# A helical minibinder against flagellar FliJ

The starting design is a 64-residue minibinder with two helices, set against the flagellar protein FliJ from Ralstonia pickettii.

Target sequence: MDELLRALASLQRSVVETETGLERLRAQYKDQSRAAADAAKMRLDVNAYRQGLRWLTALQAVMQEENAKLQALLEERVEVQAAYVTQQQKLDAMDQHRDDCIADYALEQSRRASAQADQDWIMRQGQPMLGADV

Starting design: MSISEKEMEELEKELKKLDEKHSSQLKELKNNAHKMSDDELEKLVEEGIKTYKEILEVAKKMKS

Structure prediction before any mutation:
């Protein structure tokens, strides 16, 4: 149980870190896109413009890799969450079975106590019969 | 007022220096991004964008 909770906590931290990093990269991509667009509007040197496009292409590739990492983490989190729910359901079923066994034992003891009381009553009824023979 | 030959040479030298710096930053991004922490990656990208904007400012001076 504790291993699953630790794994889930670790995965959640990784998901948050990756999501935050992607958000920052998206903002930087927009900033670079604006700089490159400005260079095109001003018709600056072709090499300066091409450098901007190369940077955007490299940044896009990095963002795609980070997104793939995020999707893999999300899939793993789903699996760990399912395993945790399954283990909890198993523990709940074991607890219910134990509670049922305790209730059955208590009922059986009550039935035996009632049967003993009835038997004791019958034995007392039998004693008056001996006096009738004479 | 026109840019002197000496001023143009100084701008060309500065542009070359910035182009080399930006190319090095791009190479680092392509080769090492997967090994970087989120903070290191954010800093490298920020520095690269800043260098690119400096290139644009030099290019503006050379065009005018």
């Amino acid at each position: 149980m504790d291993e699953l909770l630790r794994a889930l906590a670790s995965l959640q931290r990784s998901v948050v870190e990756t999501e935050t990093g992607l958000e920052r990269l998206r903002a930087q991509y927009k900033d670079q896109s604006r700089a490159a667009a400005d260079a095109a509007k001003m018709r600056l040197d072709v090499n300066a413009y091409r450098q901007g496009l190369r940077w955007l292409t490299a940044l896009q590739a990095v963002m795609q890799e980070e997104n793939a990492k995020l999707q893999a983490l999300l899939e793993e989190r789903v699996e760990v969450q399912a395993a945790y729910v399954t283990q909890q359901q198993k523990l709940d079923a074991m607890d219910q079975h134990r509670d049922d066994c305790i209730a059955d034992y208590a009922l059986e003891q009550s039935r035996r106590a009632s049967a003993q009381a009835d038997q004791d009553w019958i034995m007392r009824q039998g004693q008056p019969m001996l006096g009738a023979d004479v | 007022m026109s840019i002197s030959e000496k001023e143009m040479e100084e701008l060309e030298k500065e542009l070359k220096k910035l182009d080399e710096k930006h190319s090095s930053q791009l190479k680092e991004l392509k080769n090492n991004a997967h090994k970087m922490s989120d903070d290191e990656l954010e800093k490298l990208v920020e520095e690269g964008i800043k260098t690119y904007k400096e290139i644009l400012e030099v290019a503006k001076k050379m065009k005018s």

The structures here are computed, and every verdict on binding is a prediction drawn from a modelled interface, with nothing measured.

Binder helix 1 lays H22, Q25, L26 and L29 around target W55. Helix 2 runs along a longer stretch, from D38 near target E66 to K63 at the target loop holding R43 and L44. In between, binder V45 and I49 rest against target Q28, while binder Y52 and L56 cover an alanine-rich patch. Each mutant is built on the working design, the best so far, and compared with it.

## The centre and the R24 flank

The L26F, V45K variant is predicted to bind the target far worse. Before the change, binder L26 packs on target R54 and W55, and binder V45 on target Q28 and L59. Afterwards the model cannot place the binder with confidence. Pushing a long, charged lysine against a leucine is a plausible cause, but the phenylalanine arrives with it and cannot be cleared. The starting sequence remains the working design.

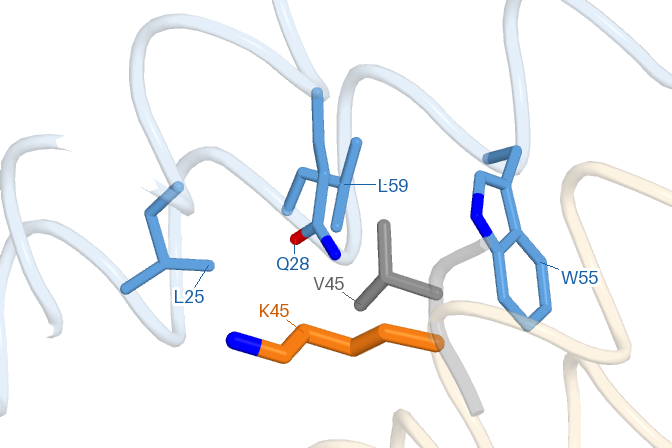
Binder V45K near target L25, Q28, W55 and L59, with the old side chain gray, the new one orange and the target's residues blue. In every panel, a dashed line is a polar contact in that particular model; the text counts only contacts that most of the models share.

For binding to the target, D38H with E42F is predicted to be beneficial. Binder D38 sits close to target E66, acid beside acid, and histidine replaces that pairing with a hydrogen bond. Binder E42 packs on target R24 and forms a salt bridge with it. F42 gives up the bridge but spreads over target G21, R24 and L25, keeping the hydrogen bond from its backbone to target Q28. Glycine leaves room on a helix surface that a ring can cover. Relief of repulsion and broader packing could each contribute, and both mutations enter the working design.

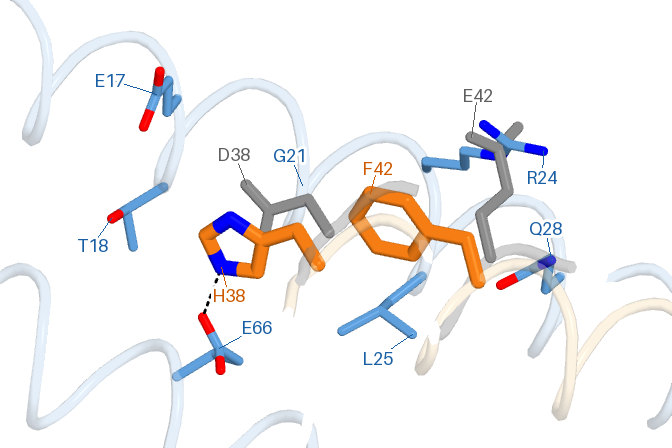
Binder E42F and D38H with target E17, T18, G21, R24, L25, Q28 and E66.

## Along helix 2

With K53M, the binder is expected to hold the target more loosely. Binder K53 forms a salt bridge with target D31, whereas methionine only packs on target A35. The backbone hydrogen bond from binder F42 to target Q28 also goes, as does the contact between binder Y52 and target A36. A small nonpolar contact seems a poor exchange for the charge pair, and K53 stays.

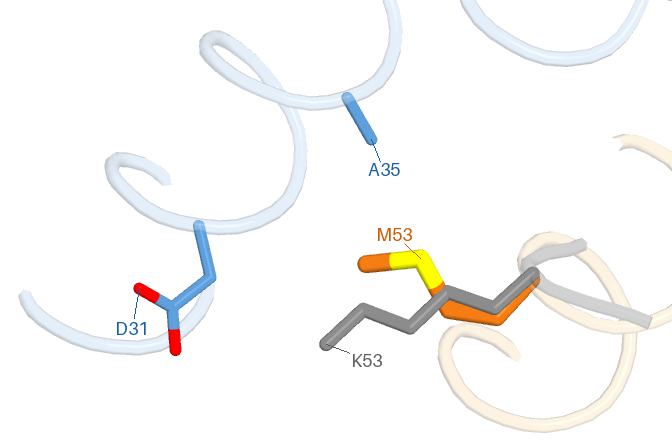
Binder K53M beside target D31 and A35.

The L41F, L44N variant is predicted to bind much worse. Binder L41 packs on target V62, while binder L44 only grazes target W55. The mutant has no reliable bound arrangement, so there are no new contacts to read. The ring may crowd the space by target V62, or asparagine, a poor helix former, may unsettle the binder itself. Both leucines are kept.

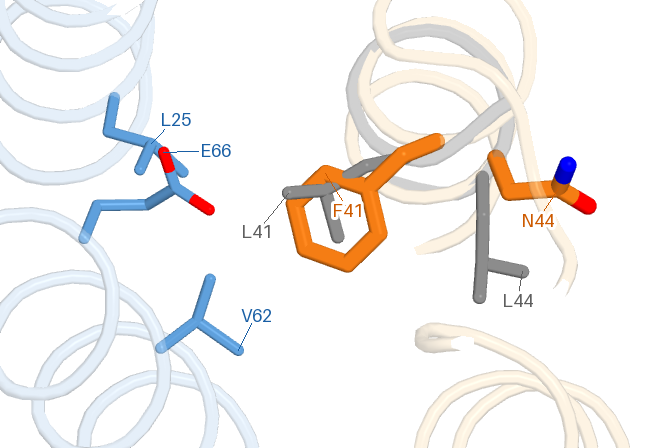
Binder L41F and L44N, shown with target L25, V62 and E66.

Y52L on its own is strongly detrimental to predicted binding. Binder Y52 reaches across target Q32, A35, A36, A48, Q51 and G52, and hydrogen bonds to the backbone of target A48. With leucine, the model no longer settles on a trustworthy complex. The small target residues appear to form a hollow that tyrosine fills, with a backbone partner for its hydroxyl. Leucine is shorter and cannot make that bond, and the tyrosine stays.

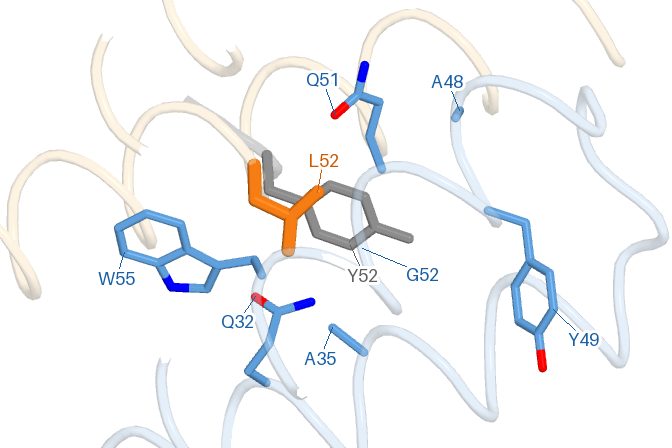
Binder Y52L among target Q32, A35, A48, Y49, Q51, G52 and W55.

As for E46Y, the binder is predicted to hold the target about as tightly as the working design does. In that design, binder E46 forms a salt bridge with target R24. Tyrosine loses it and only brushes target Q28, while binder A33 gains packing on target V62 and binder V45 on target L25. Either these gains offset the loss or the bridge is worth little. The mutation is not carried forward.

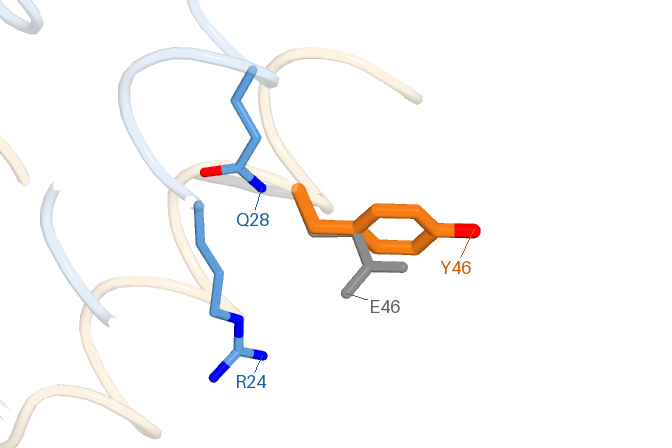
Binder E46Y next to target R24 and Q28.

The F42M variant is expected to bind about equally well. Methionine keeps the phenylalanine's packing on target R24 and L25, but loses target G21 and the backbone hydrogen bond to target Q28. This suggests that a sizeable nonpolar side chain is enough here, and that the ring and its reach over the glycine are dispensable. F42 remains.

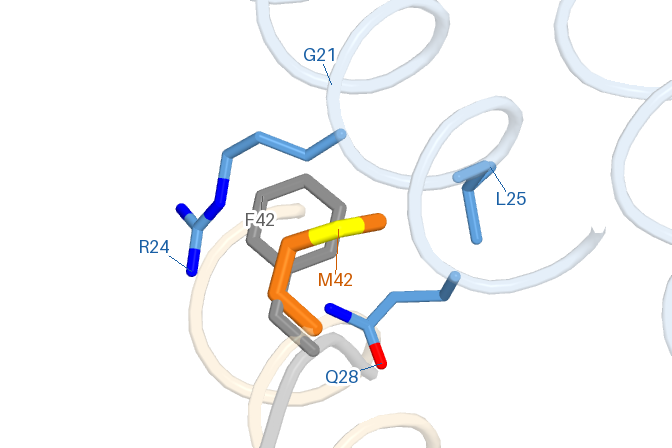
Binder F42M against target G21, R24, L25 and Q28.

For binding, V45I with L56H is computed to be very detrimental. Binder V45 fits against target Q28 and L59, and binder L56 covers target A35 and A39. No dependable placement emerges for the mutant. Isoleucine adds bulk at a central position, and histidine brings a polar ring to alanine side chains that offer it no hydrogen bond. Either could be responsible, and neither is kept.

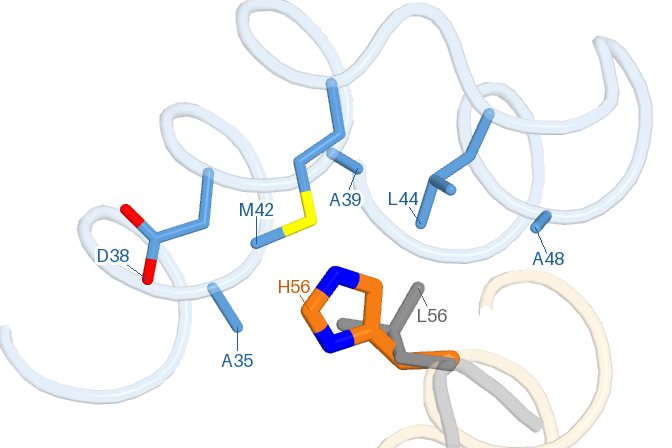
Binder L56H with target A35, D38, A39, M42, L44 and A48.

G48F leaves the binder with a far looser predicted hold on the target. Binder G48 makes only glancing contact with target W55, and with phenylalanine there the bound arrangement becomes uncertain. The likely reading is that the lack of a side chain lets helix 2 lie close to the tryptophan, with no room for another ring. A sparse contact need not mean a vacant pocket. Glycine stays.

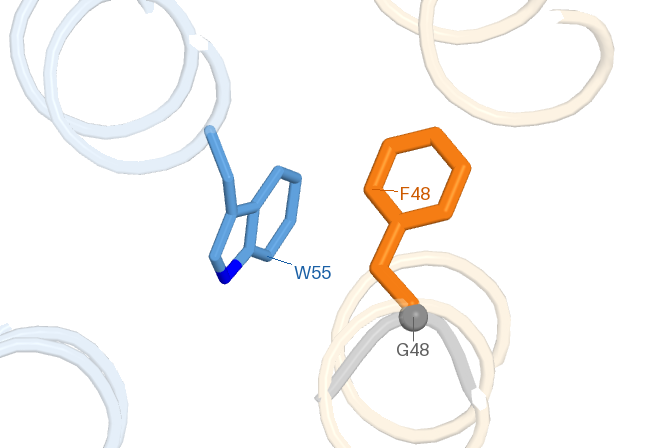
Binder G48F beside target W55.

## Helix 1 and the edges of the site

The L26V, K63E variant is predicted to bind worse. Valine at binder position 26 keeps target W55 but no longer reaches target R54. Binder K63 hydrogen bonds to the backbone of target M42 and R43, whereas glutamate, unable to donate to backbone carbonyls, hardly meets target L44. Binder V45 and I49 gain packing on target W55, but binder Q25 loses it. The bond from binder F42 to target Q28 and the contact of binder Y52 with target A36 also disappear. Both mutated sites give something up, so the cost cannot be assigned to one, and the pair is dropped.

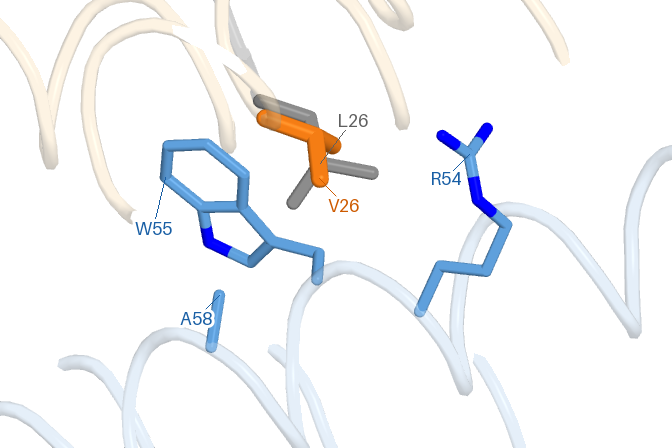
Binder L26V near target R54, W55 and A58.

For predicted binding, E46R is neutral. The salt bridge from binder E46 to target R24 is lost, and the new arginine just skims target Q28. Binder D39 takes over the pairing with target R24, while binder F42 loses its backbone hydrogen bond. The substitute bridge may soften the charge reversal, but tyrosine is tolerated here without one, so position 46 seems simply permissive. E46 is retained.

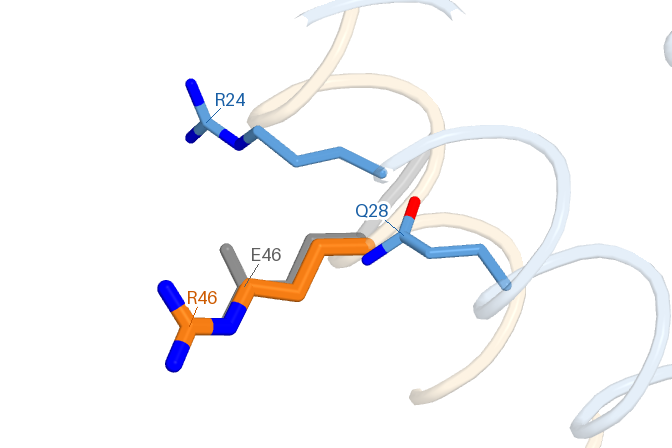
Binder E46R with target R24 and Q28.

Carrying I49L and L56W, the binder is expected to bind more loosely. Binder position 49 shifts its packing from target Q28 and Q32 to target D31 and Q32. Tryptophan at binder position 56 keeps target A35 and A39 and adds target D38, M42 and L44. Binder H22 also gains a hydrogen bond to target W55, and binder L41 picks up target L25. However, binder Y52 loses target Q32, and binder K53 loses its salt bridge to target D31. That bridge is also absent in K53M, which hints that it matters more than the added contacts. Neither mutation is tested alone, and neither is adopted.

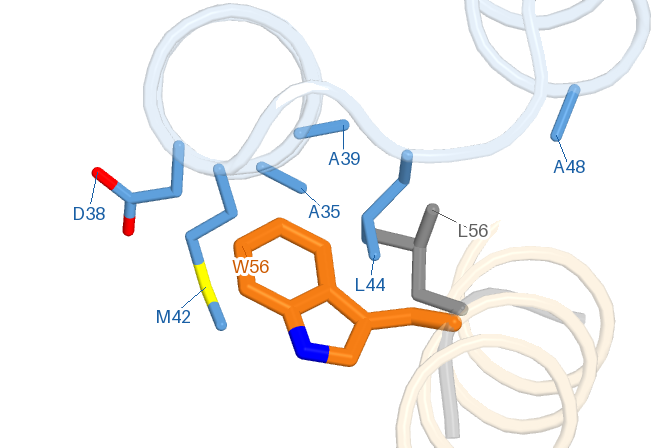
Binder L56W among target A35, D38, A39, M42, L44 and A48.

The H38N variant is computed to bind about as well as the working design. Binder H38 hydrogen bonds to target E66, while asparagine bonds to the backbone of target E17 instead. Binder D39 again picks up a salt bridge with target R24. This end of the site seems to accept different neutral polar groups, with no strict need for the bond to target E66. H38 stays.

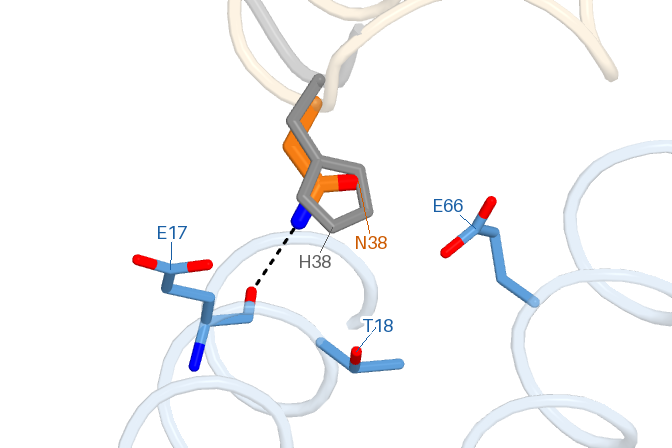
Binder H38N near target E17, T18 and E66.

L29V with L56Y is predicted to be highly detrimental to binding. Binder L29 spans target W55, A58 and V62, and binder L56 lies on target A35 and A39. The model finds no convincing way to seat the mutant. Valine may fall short of its patch, or tyrosine may fit poorly over the alanines. Bulk at position 56 is an incomplete explanation, since the mutant with the larger tryptophan still docks in the model. Both leucines remain.

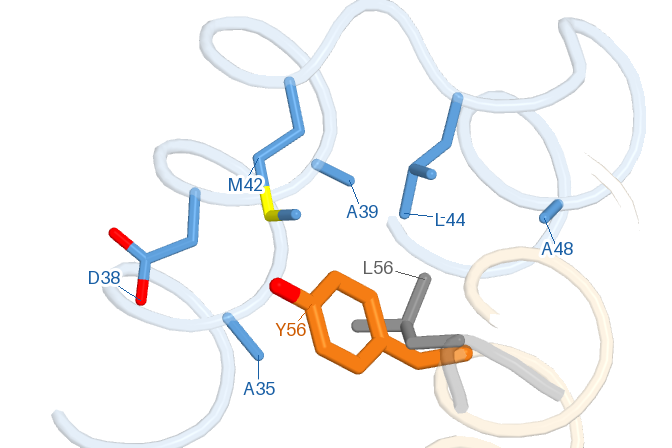
Binder L56Y with target A35, D38, A39, M42, L44 and A48.

## Around target W55

With L26Y, the binder is predicted to hold the target more tightly. Tyrosine keeps the leucine's packing on target R54 and W55 and extends to target A58. Binder S23 gains a hydrogen bond to target R54, although binder F42 loses its backbone bond to target Q28. A broad ring suits the flat faces of arginine and tryptophan, and fuller coverage may explain the gain. It also makes V45K the likelier culprit in the earlier pairing with L26F. Y26 joins the working design.

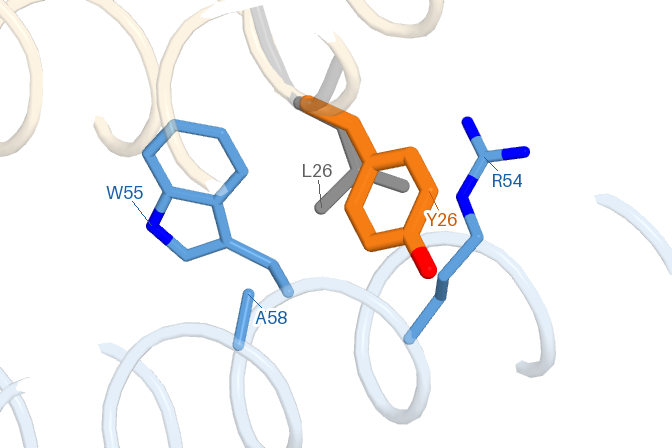
Binder L26Y against target R54, W55 and A58.

The Y26R variant is expected to bind about equally well. Arginine still packs on target R54 and W55, but gives up target A58 and brings a like charge close to target R54. The hydrogen bond from binder S23 is lost too. The contacts do not explain why this costs so little. Perhaps a long side chain with a flat end is what counts at this position. Y26 is kept.

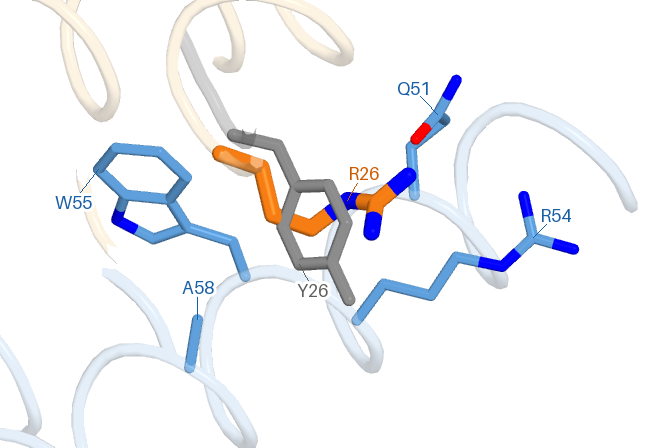
Binder Y26R with target Q51, R54, W55 and A58.

For binding to the target, Y52S is computed to be severely detrimental. The mutation removes the ring lying between target Q32, A35, A36, A48, Q51 and G52, and the complex can no longer be modelled with confidence. Serine has a hydroxyl, but is presumably too short to carry it to the backbone of target A48. Together with Y52L, this suggests that neither nonpolar packing from a smaller residue nor a hydroxyl alone can replace tyrosine, which stays.

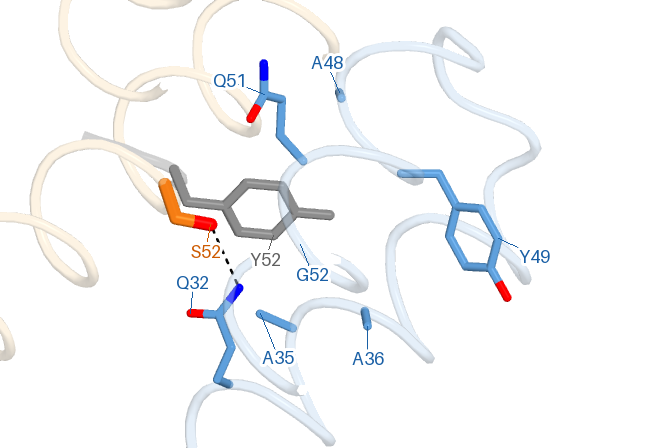
Binder Y52S among target Q32, A35, A36, A48, Y49, Q51 and G52.

I49N gives the binder a tighter predicted hold on the target. Binder I49 only packs against target Q28 and Q32. Asparagine keeps the contact with target Q32 and forms hydrogen bonds to the side chain and backbone of target Q28, and to target W55. Its amide can both donate and accept, which seems to suit these polar groups better than a hydrocarbon does, even in the middle of the interface. N49 enters the working design.

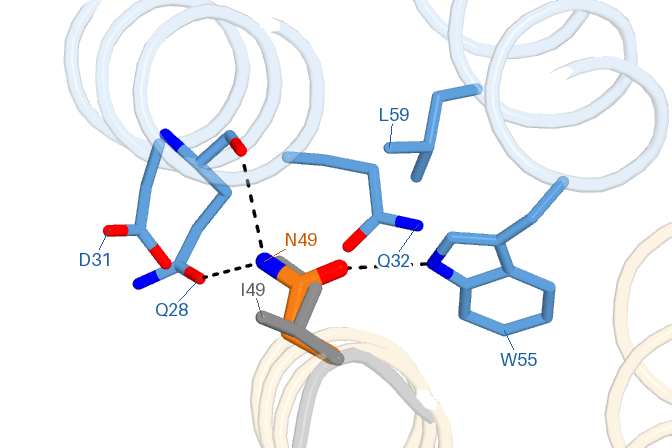
Binder I49N with target Q28, D31, Q32, W55 and L59.

## What the target wants

The best design overall carries L26Y, D38H, E42F and I49N. It is predicted to bind far better than the starting design, and its interface is modelled with confidence.

Final design: MSISEKEMEELEKELKKLDEKHSSQYKELKNNAHKMSHDELFKLVEEGNKTYKEILEVAKKMKS

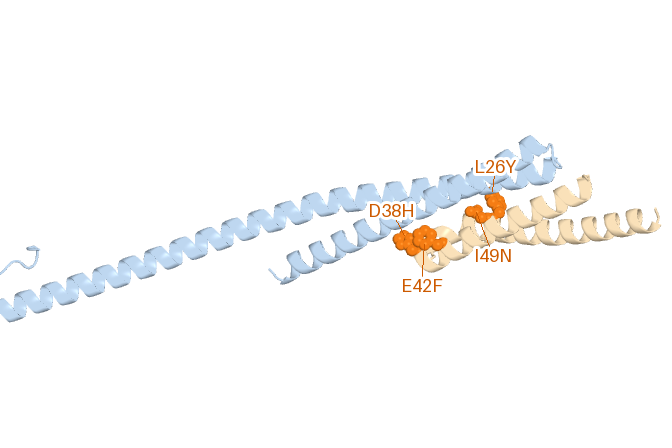
The whole final complex, with the target pale blue, the binder pale orange and side chains that differ from the start as orange spheres.

The predictions favor a binder anchored by Y52 in the hollow around target A48 and G52, with K53 paired to target D31. Around target W55, they favor a long or broad side chain at binder position 26, either tyrosine or arginine, a hydrogen-bonding asparagine at 49 and glycine at 48. Toward the other end, they favor a neutral polar residue at binder position 38 together with phenylalanine or methionine at 42, over target R24 and L25. Binder position 46 tolerates very different side chains.

The predictions argue against shrinking binder Y52, putting a ring at position 48 or trading the charge of K53 for packing. They also support keeping binder L29, L41, L44, V45, L56 and K63, though less certainly, because each was changed only alongside another mutation. Across the site, matching each patch in size and polarity appears to count for more than adding contacts.